# Designing a minibinder against a Piscirickettsia dioxygenase

Our target was an aromatic ring-cleaving dioxygenase from Piscirickettsia, or possibly one domain of it: MYDYHIHLYYDMSTRSVAKLLRNNLHTMLEGVAKVSLLHDKPPYPHPQPMFEIAFPKDLLPKLTQWFKAHRNGLSVLLHPVQNSETDAYHSKGRWMGQPLISG

We started from this 86-residue minibinder: MTEEEAIKKLREELAELNKRFIKKLREAKKRGASEEEFYRIRQEYYIEYHKIKKKYAKYIDVKILENIALGYRFYFSEVAHEIINQ

The two are predicted to dock like this:
Amino acid sequence: MYDYHIHLYYDMSTRSVAKLLRNNLHTMLEGVAKVSLLHDKPPYPHPQPMFEIAFPKDLLPKLTQWFKAHRNGLSVLLHPVQNSETDAYHSKGRWMGQPLISG
Amino acid sequence: MTEEEAIKKLREELAELNKRFIKKLREAKKRGASEEEFYRIRQEYYIEYHKIKKKYAKYIDVKILENIALGYRFYFSEVAHEIINQ
């Protein structure tokens, strides 16, 4: 049961960094979390390319610390699972780096 | 509607949504569709996906709903990627 999502955002100039991070996370989290493919053309409301991780709450400290160390300046959104994605992204979300979705 | 009935209906509707939109992408690929058309088809998918989730939101616990729905969305995204890039 996944309790949180993380989105890591990139652009064309940082895509290779995002791909490396995504692939490392996919390997590291196999069997314990889900890691999406790179979304170069993401759905609304995501304003930039991104990939997504869905994970259980017991991984929250580990993944929070991992992204603080490895996000390489890229913006990261952490949010709990919510009925309303608007609430998840705005009122309940936490950003590392530049927030890209404003409330 | 009971939670169990709603879960069954949710799975059925999301499975049918995935089948319908995978077919749309395969047909678009055969026609040599542009990247803009592939993007438009995927945007339609996500709009319908969210409508289906909203339809069942008051009958299903939020974590159960989101975890079931996420599985269908991730599967769709993986298959869509394969079709577009083949």

Nothing here was measured at the bench; every structure and every effect on binding was computed.

Let's look at the site. The binder's second helix met a target loop at K41 and P43, and also reached the target's E85. Its third helix lay across strand residues D3, H5, E52 and A54, touching the surrounding loops at M1, Y2, K34, S36, L37 and V81 through N83. Each trial made one binder mutation in the best design so far, which we'll call the incumbent.

## 1. K63R

We began in helix 3, exchanging lysine for arginine where K63 formed a salt bridge with the target's D3. Predicted binding was far stronger, and this became the incumbent.

Arginine kept the bridge and also leaned against target M1. Over in helix 2, binder Y39 and Q43 gained hydrogen bonds to the target backbone at P42 and Y44, respectively, and Q43 met P43. Arginine's broad, charged end may have seated the whole binder better.

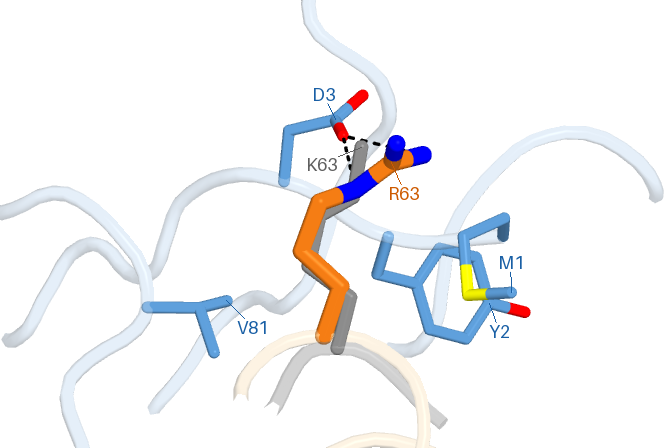
K63R near target M1, Y2, D3 and V81, with the old side chain gray, the new one orange and target residues blue. Each close-up shows one of several predicted models, with close polar atoms joined by dashes; the text follows the consensus of the predictions, so the two can differ.

## 2. A57S

In helix 2, A57 touched the target's N83, and here it became serine. The mutation was predicted to be neutral, so the incumbent stayed.

Serine found no lasting partner, and binder K53 lost its salt bridge to target E85. But binder E66 also no longer sat near that like charge, so the effects may have cancelled.

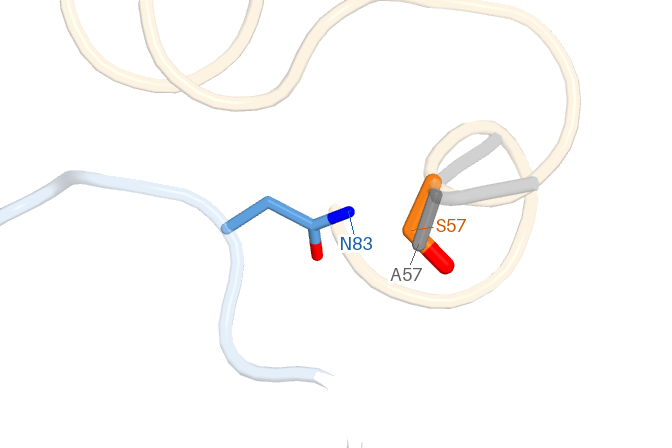
A57S beside the target's N83.

## 3. R63E

What about reversing the charge on R63, which touched target M1 and paired with D3? Glutamate came out far behind in the prediction, and we kept arginine.

This variant could not be placed reliably on the target. The likely cause was an acid facing D3, turning attraction into repulsion.

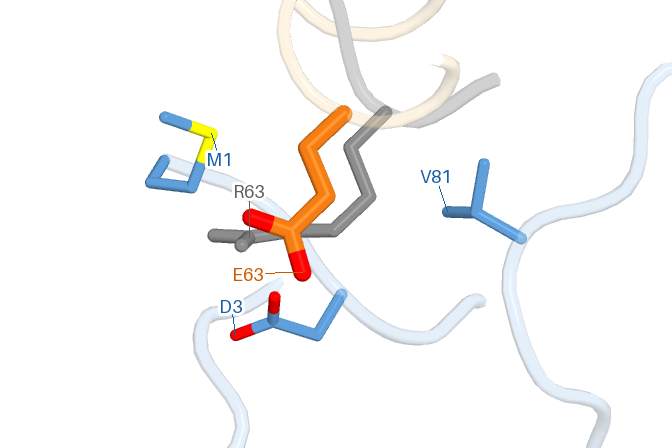
R63E with target residues M1, D3 and V81.

## 4. F74W

Farther along helix 3, F74 rested against the target's K34, S36 and E52. We enlarged it to tryptophan. Predicted binding was much weaker, and phenylalanine stayed.

Tryptophan kept those neighbours and added V35. However, binder L70 lost target H5 and A54, and binder Y39 lost its hydrogen bond to P42. Perhaps the larger ring fitted only by shifting the rest of the interface.

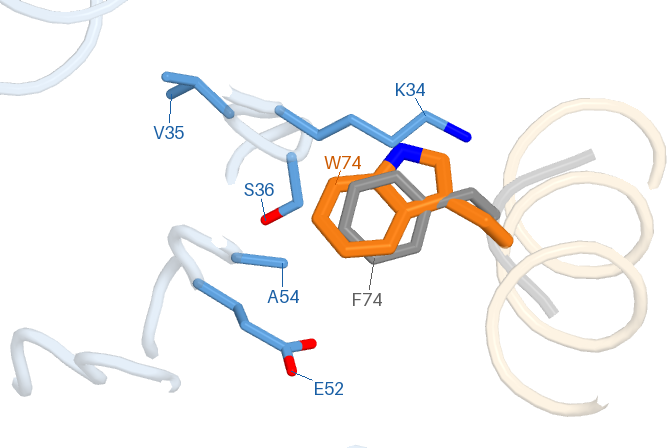
F74W among target K34, V35, S36, E52 and A54.

## 5. A57M

Back beside the target's N83, we replaced A57 with the longer, flexible methionine. It came out about level in the prediction and was not adopted.

Methionine made no persistent contact. Binder R73 gained a salt bridge to target E85 and binder F74 reached V35, while binder V62 lost N83, apparently an even trade.

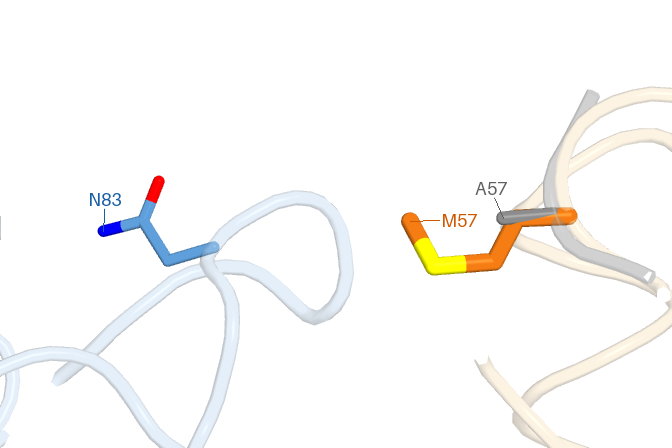
A57M next to target N83.

## 6. F74R

Next, arginine replaced F74, whose ring lay against target K34, S36 and the acidic E52. This was predicted to be strongly deleterious, leaving the incumbent in place.

No dependable binding arrangement emerged. Arginine might have paired with E52, but it also brought positive charge toward K34, and this patch probably suited phenylalanine's compact, nonpolar ring better.

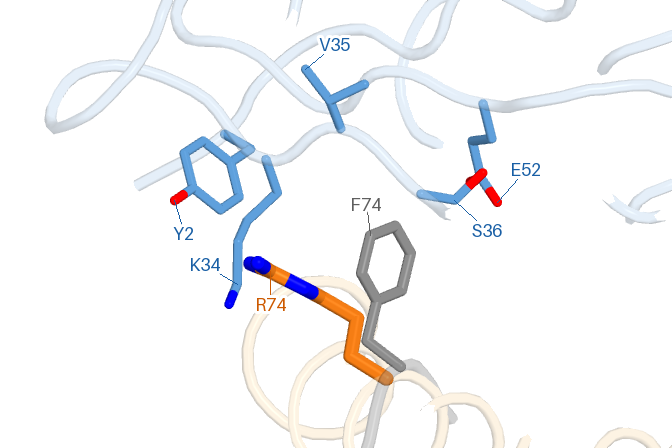
F74R laid onto the earlier design's pose, near target Y2, K34, V35, S36 and E52.

## 7. Y46V

In helix 2, Y46 lay against P43 and Y44 of the target loop. We shortened it to valine. The variant fell far behind in the prediction and was dropped.

Its position on the target was uncertain. Aromatic rings stack well against proline and tyrosine, and valine probably could not reach far enough to cover them.

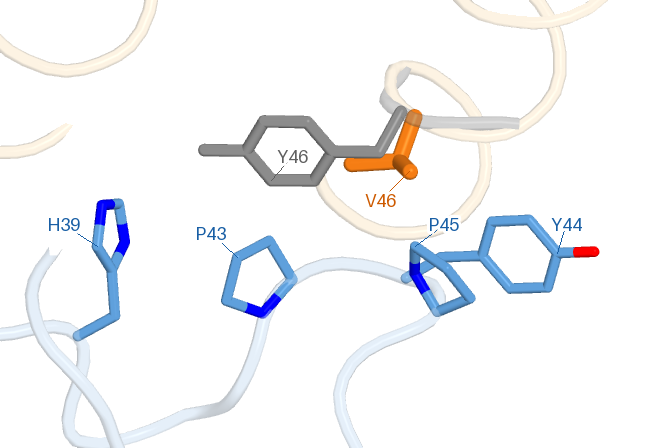
Y46V overlaid on the earlier design's pose, with target H39, P43, Y44 and P45.

## 8. E66Q

Now consider E66 in helix 3, which touched target H5 and V81 and sat near the acidic E85. We changed it to glutamine. The mutation was predicted to be beneficial, and it joined K63R in a new incumbent.

Glutamine retained V81, though not H5, and met the target's Q82, hydrogen bonding to its backbone. An amide has nearly the acid's shape, but carries no charge and can donate a hydrogen bond. Relief of repulsion, the new bond, or both could explain the gain.

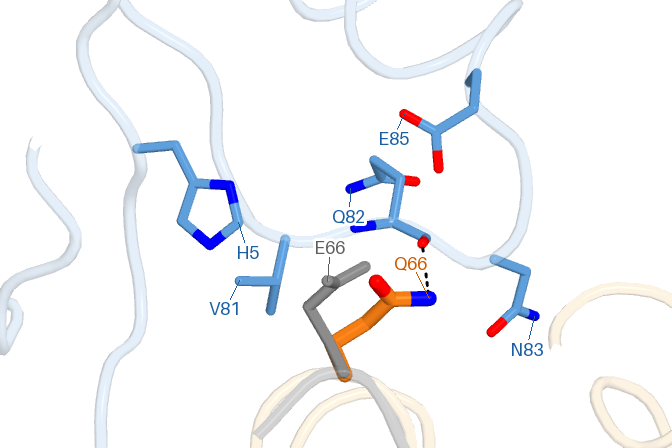
E66Q amid target H5, V81, Q82, N83 and E85.

## 9. H50Y

H50, in helix 2, contacted the target's Y44 and E85. With tyrosine in its place, predicted binding was essentially unchanged, so we kept histidine.

Tyrosine held the same partners and also reached target P45. It seems either ring served here, and the extra contact added little.

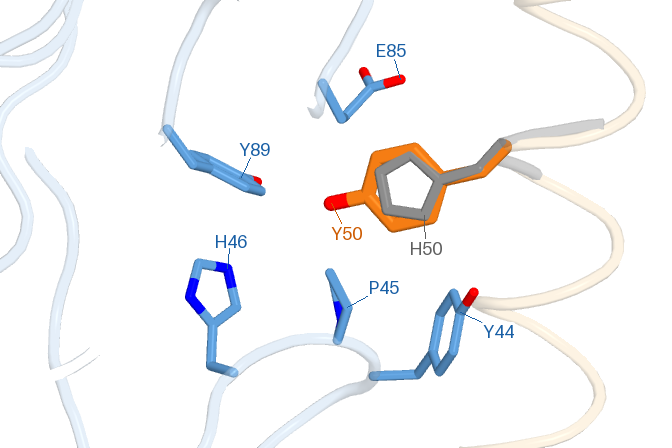
H50Y with target Y44, P45, H46, E85 and Y89.

## 10. N67W

In helix 3, N67 nestled against target M1 and Y2 and hydrogen bonded to the Y2 backbone. We substituted tryptophan. Predicted binding was far weaker, and the incumbent stood.

There was no trustworthy placement to inspect. Presumably the bulky ring could not reproduce the small amide's bond to the backbone.

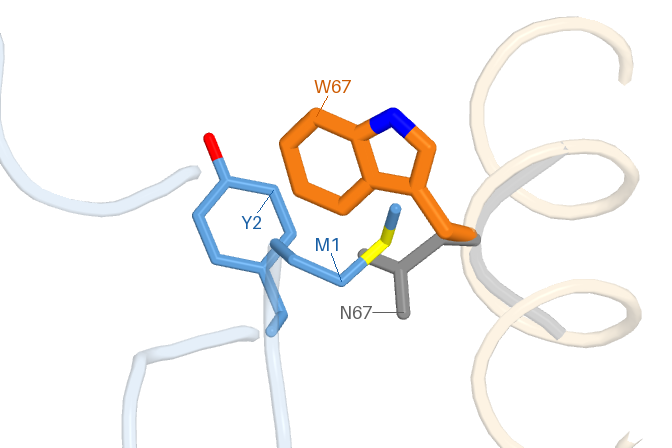
N67W superimposed on the earlier design's pose, beside target M1 and Y2.

## 11. A57Q

We returned to A57, the neighbour of target N83, with glutamine. This came out behind in the prediction, and alanine remained.

Glutamine still touched N83, and binder E78 settled against target L37, but binder Y39 and Q43 lost their hydrogen bonds to the P42 backbone. Size alone was an unlikely cause, since methionine had been tolerated. Keeping a longer side chain against N83 may have nudged helix 2.

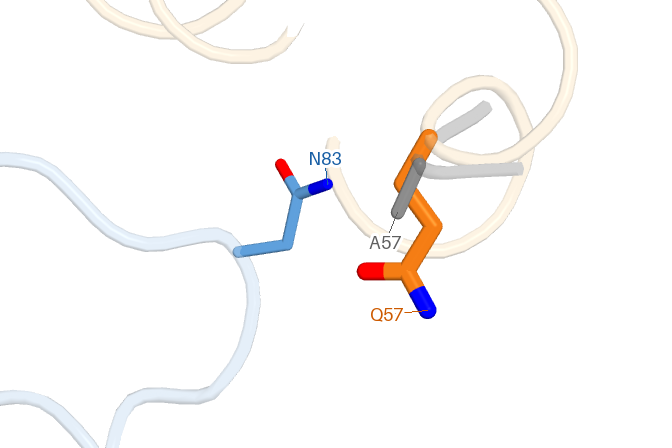
A57Q alongside the target's N83.

## 12. N67H

This time histidine replaced N67, which touched target M1 and Y2 and bonded to the latter's backbone. The mutation was predicted to be highly deleterious, and we set it aside.

Histidine touched both residues, but the hydrogen bond was gone. Binder Q43 also lost its bond to target P42, and binder Q66 no longer rested against Q82. Together with tryptophan, this suggested that the site depended on asparagine's particular bonding geometry.

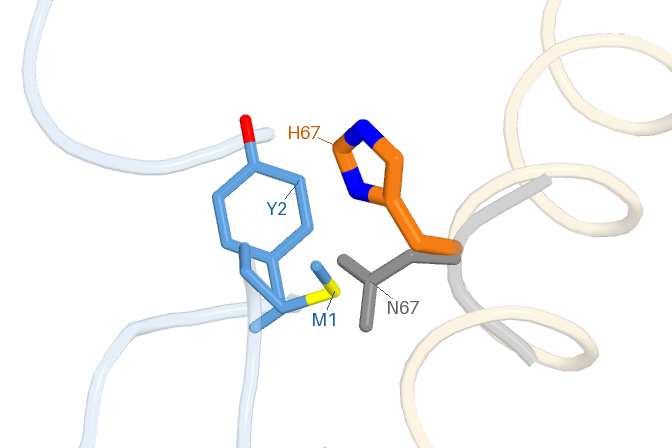
N67H next to target M1 and Y2.

## 13. R63M

We then put methionine in place of R63, the partner of target M1 and D3. Predicted binding weakened greatly, so arginine stayed.

Methionine touched target M1, D3 and V81, but could form no salt bridge. Binder L70 and F74 gained contacts, while binder Y39 and Q43 loosened their hold on the target's proline loop. As with glutamate, the likely problem was the missing positive charge opposite D3.

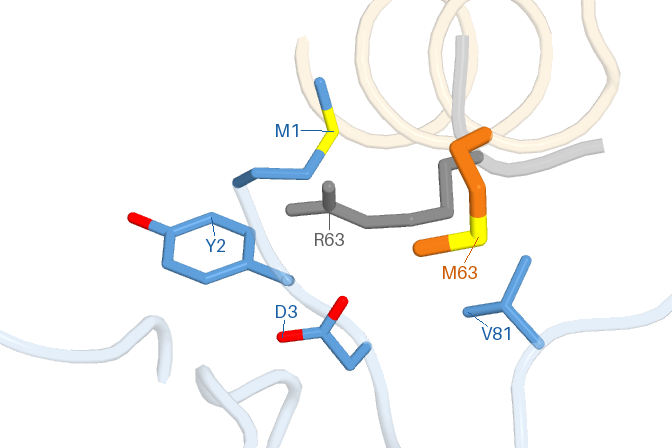
R63M among target M1, Y2, D3 and V81.

## 14. Y39M

In helix 2, Y39 lay along target K41 and hydrogen bonded to the P42 backbone. Here it became methionine. The variant came out far behind in the prediction and was discarded.

No clear binding mode was found. Methionine offered nonpolar surface but neither a ring nor a hydroxyl, and either loss may have mattered.

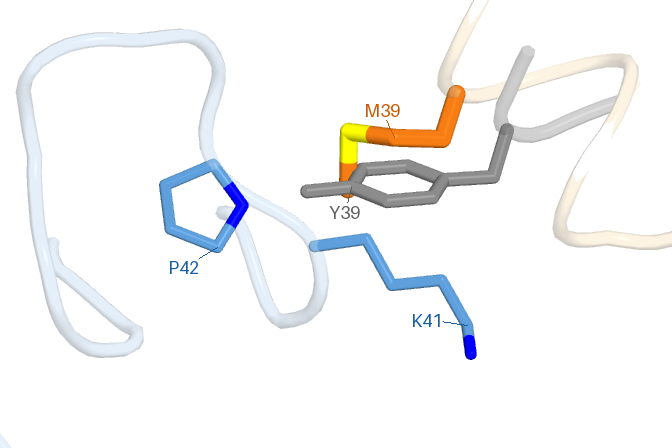
Y39M beside target K41 and P42.

## 15. E78K

E78, in helix 3, only grazed the target's L37. We reversed its charge with lysine. This was predicted to be neutral, and the incumbent was retained.

Lysine likewise just brushed L37. At the rim of the interface, with no charged target partner, the sign of the charge probably mattered little.

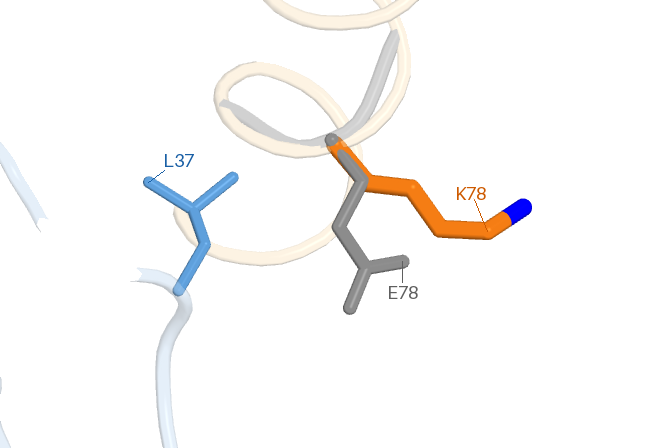
E78K near the target's L37.

## 16. Y39K

Lysine took the place of Y39, which touched target K41 and bonded to the P42 backbone. Predicted binding was much weaker, and we kept tyrosine.

The variant could not be docked with any certainty. Lysine may have repelled K41, but uncharged methionine had also fared badly, so losing tyrosine's ring and hydroxyl was the simpler explanation.

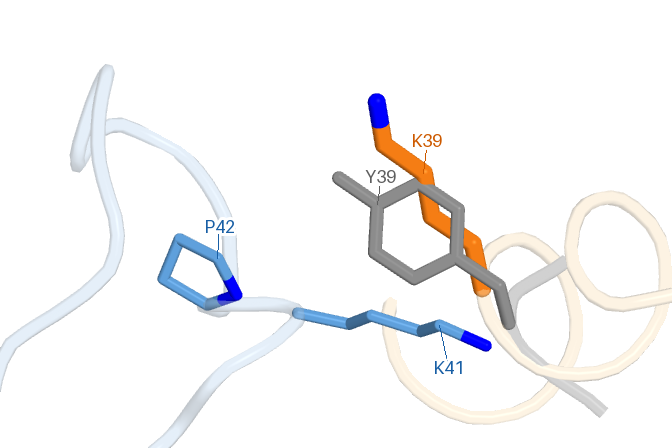
Y39K with target residues K41 and P42.

## What this target wants

The best design carried K63R and E66Q, and its predicted binding was far stronger than that of our starting design: MTEEEAIKKLREELAELNKRFIKKLREAKKRGASEEEFYRIRQEYYIEYHKIKKKYAKYIDVRILQNIALGYRFYFSEVAHEIINQ

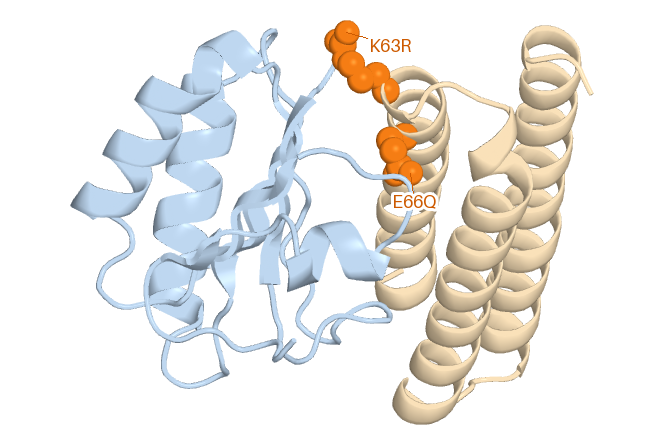
The whole final complex, with the target pale blue, the binder pale orange and the side chains changed by K63R and E66Q as orange spheres.

So what should we take away? On the binder's helix 3, the predictions favored a positive charge at 63 facing target D3, with arginine well ahead of lysine. They favored neutral amides bonded to the target backbone: glutamine at 66 for Q82, and asparagine at 67 for Y2. At 74, they preferred phenylalanine to a larger ring or a charged side chain.

On helix 2, they favored tyrosines at 39 and 46, against the target loop from K41 to Y44. Binder Q43 also bonded to that loop, and binder K53 and R73 paired with target E85 and E52, though these positions were never varied. Positions 50 and 78 tolerated the mutations tried, and 57 accepted serine or methionine but fared worse with glutamine.

The predictions argued against placing acids near the target's D3 or E85, stripping the aromatic rings from its proline loop, and trading a salt bridge or backbone hydrogen bond for extra bulk.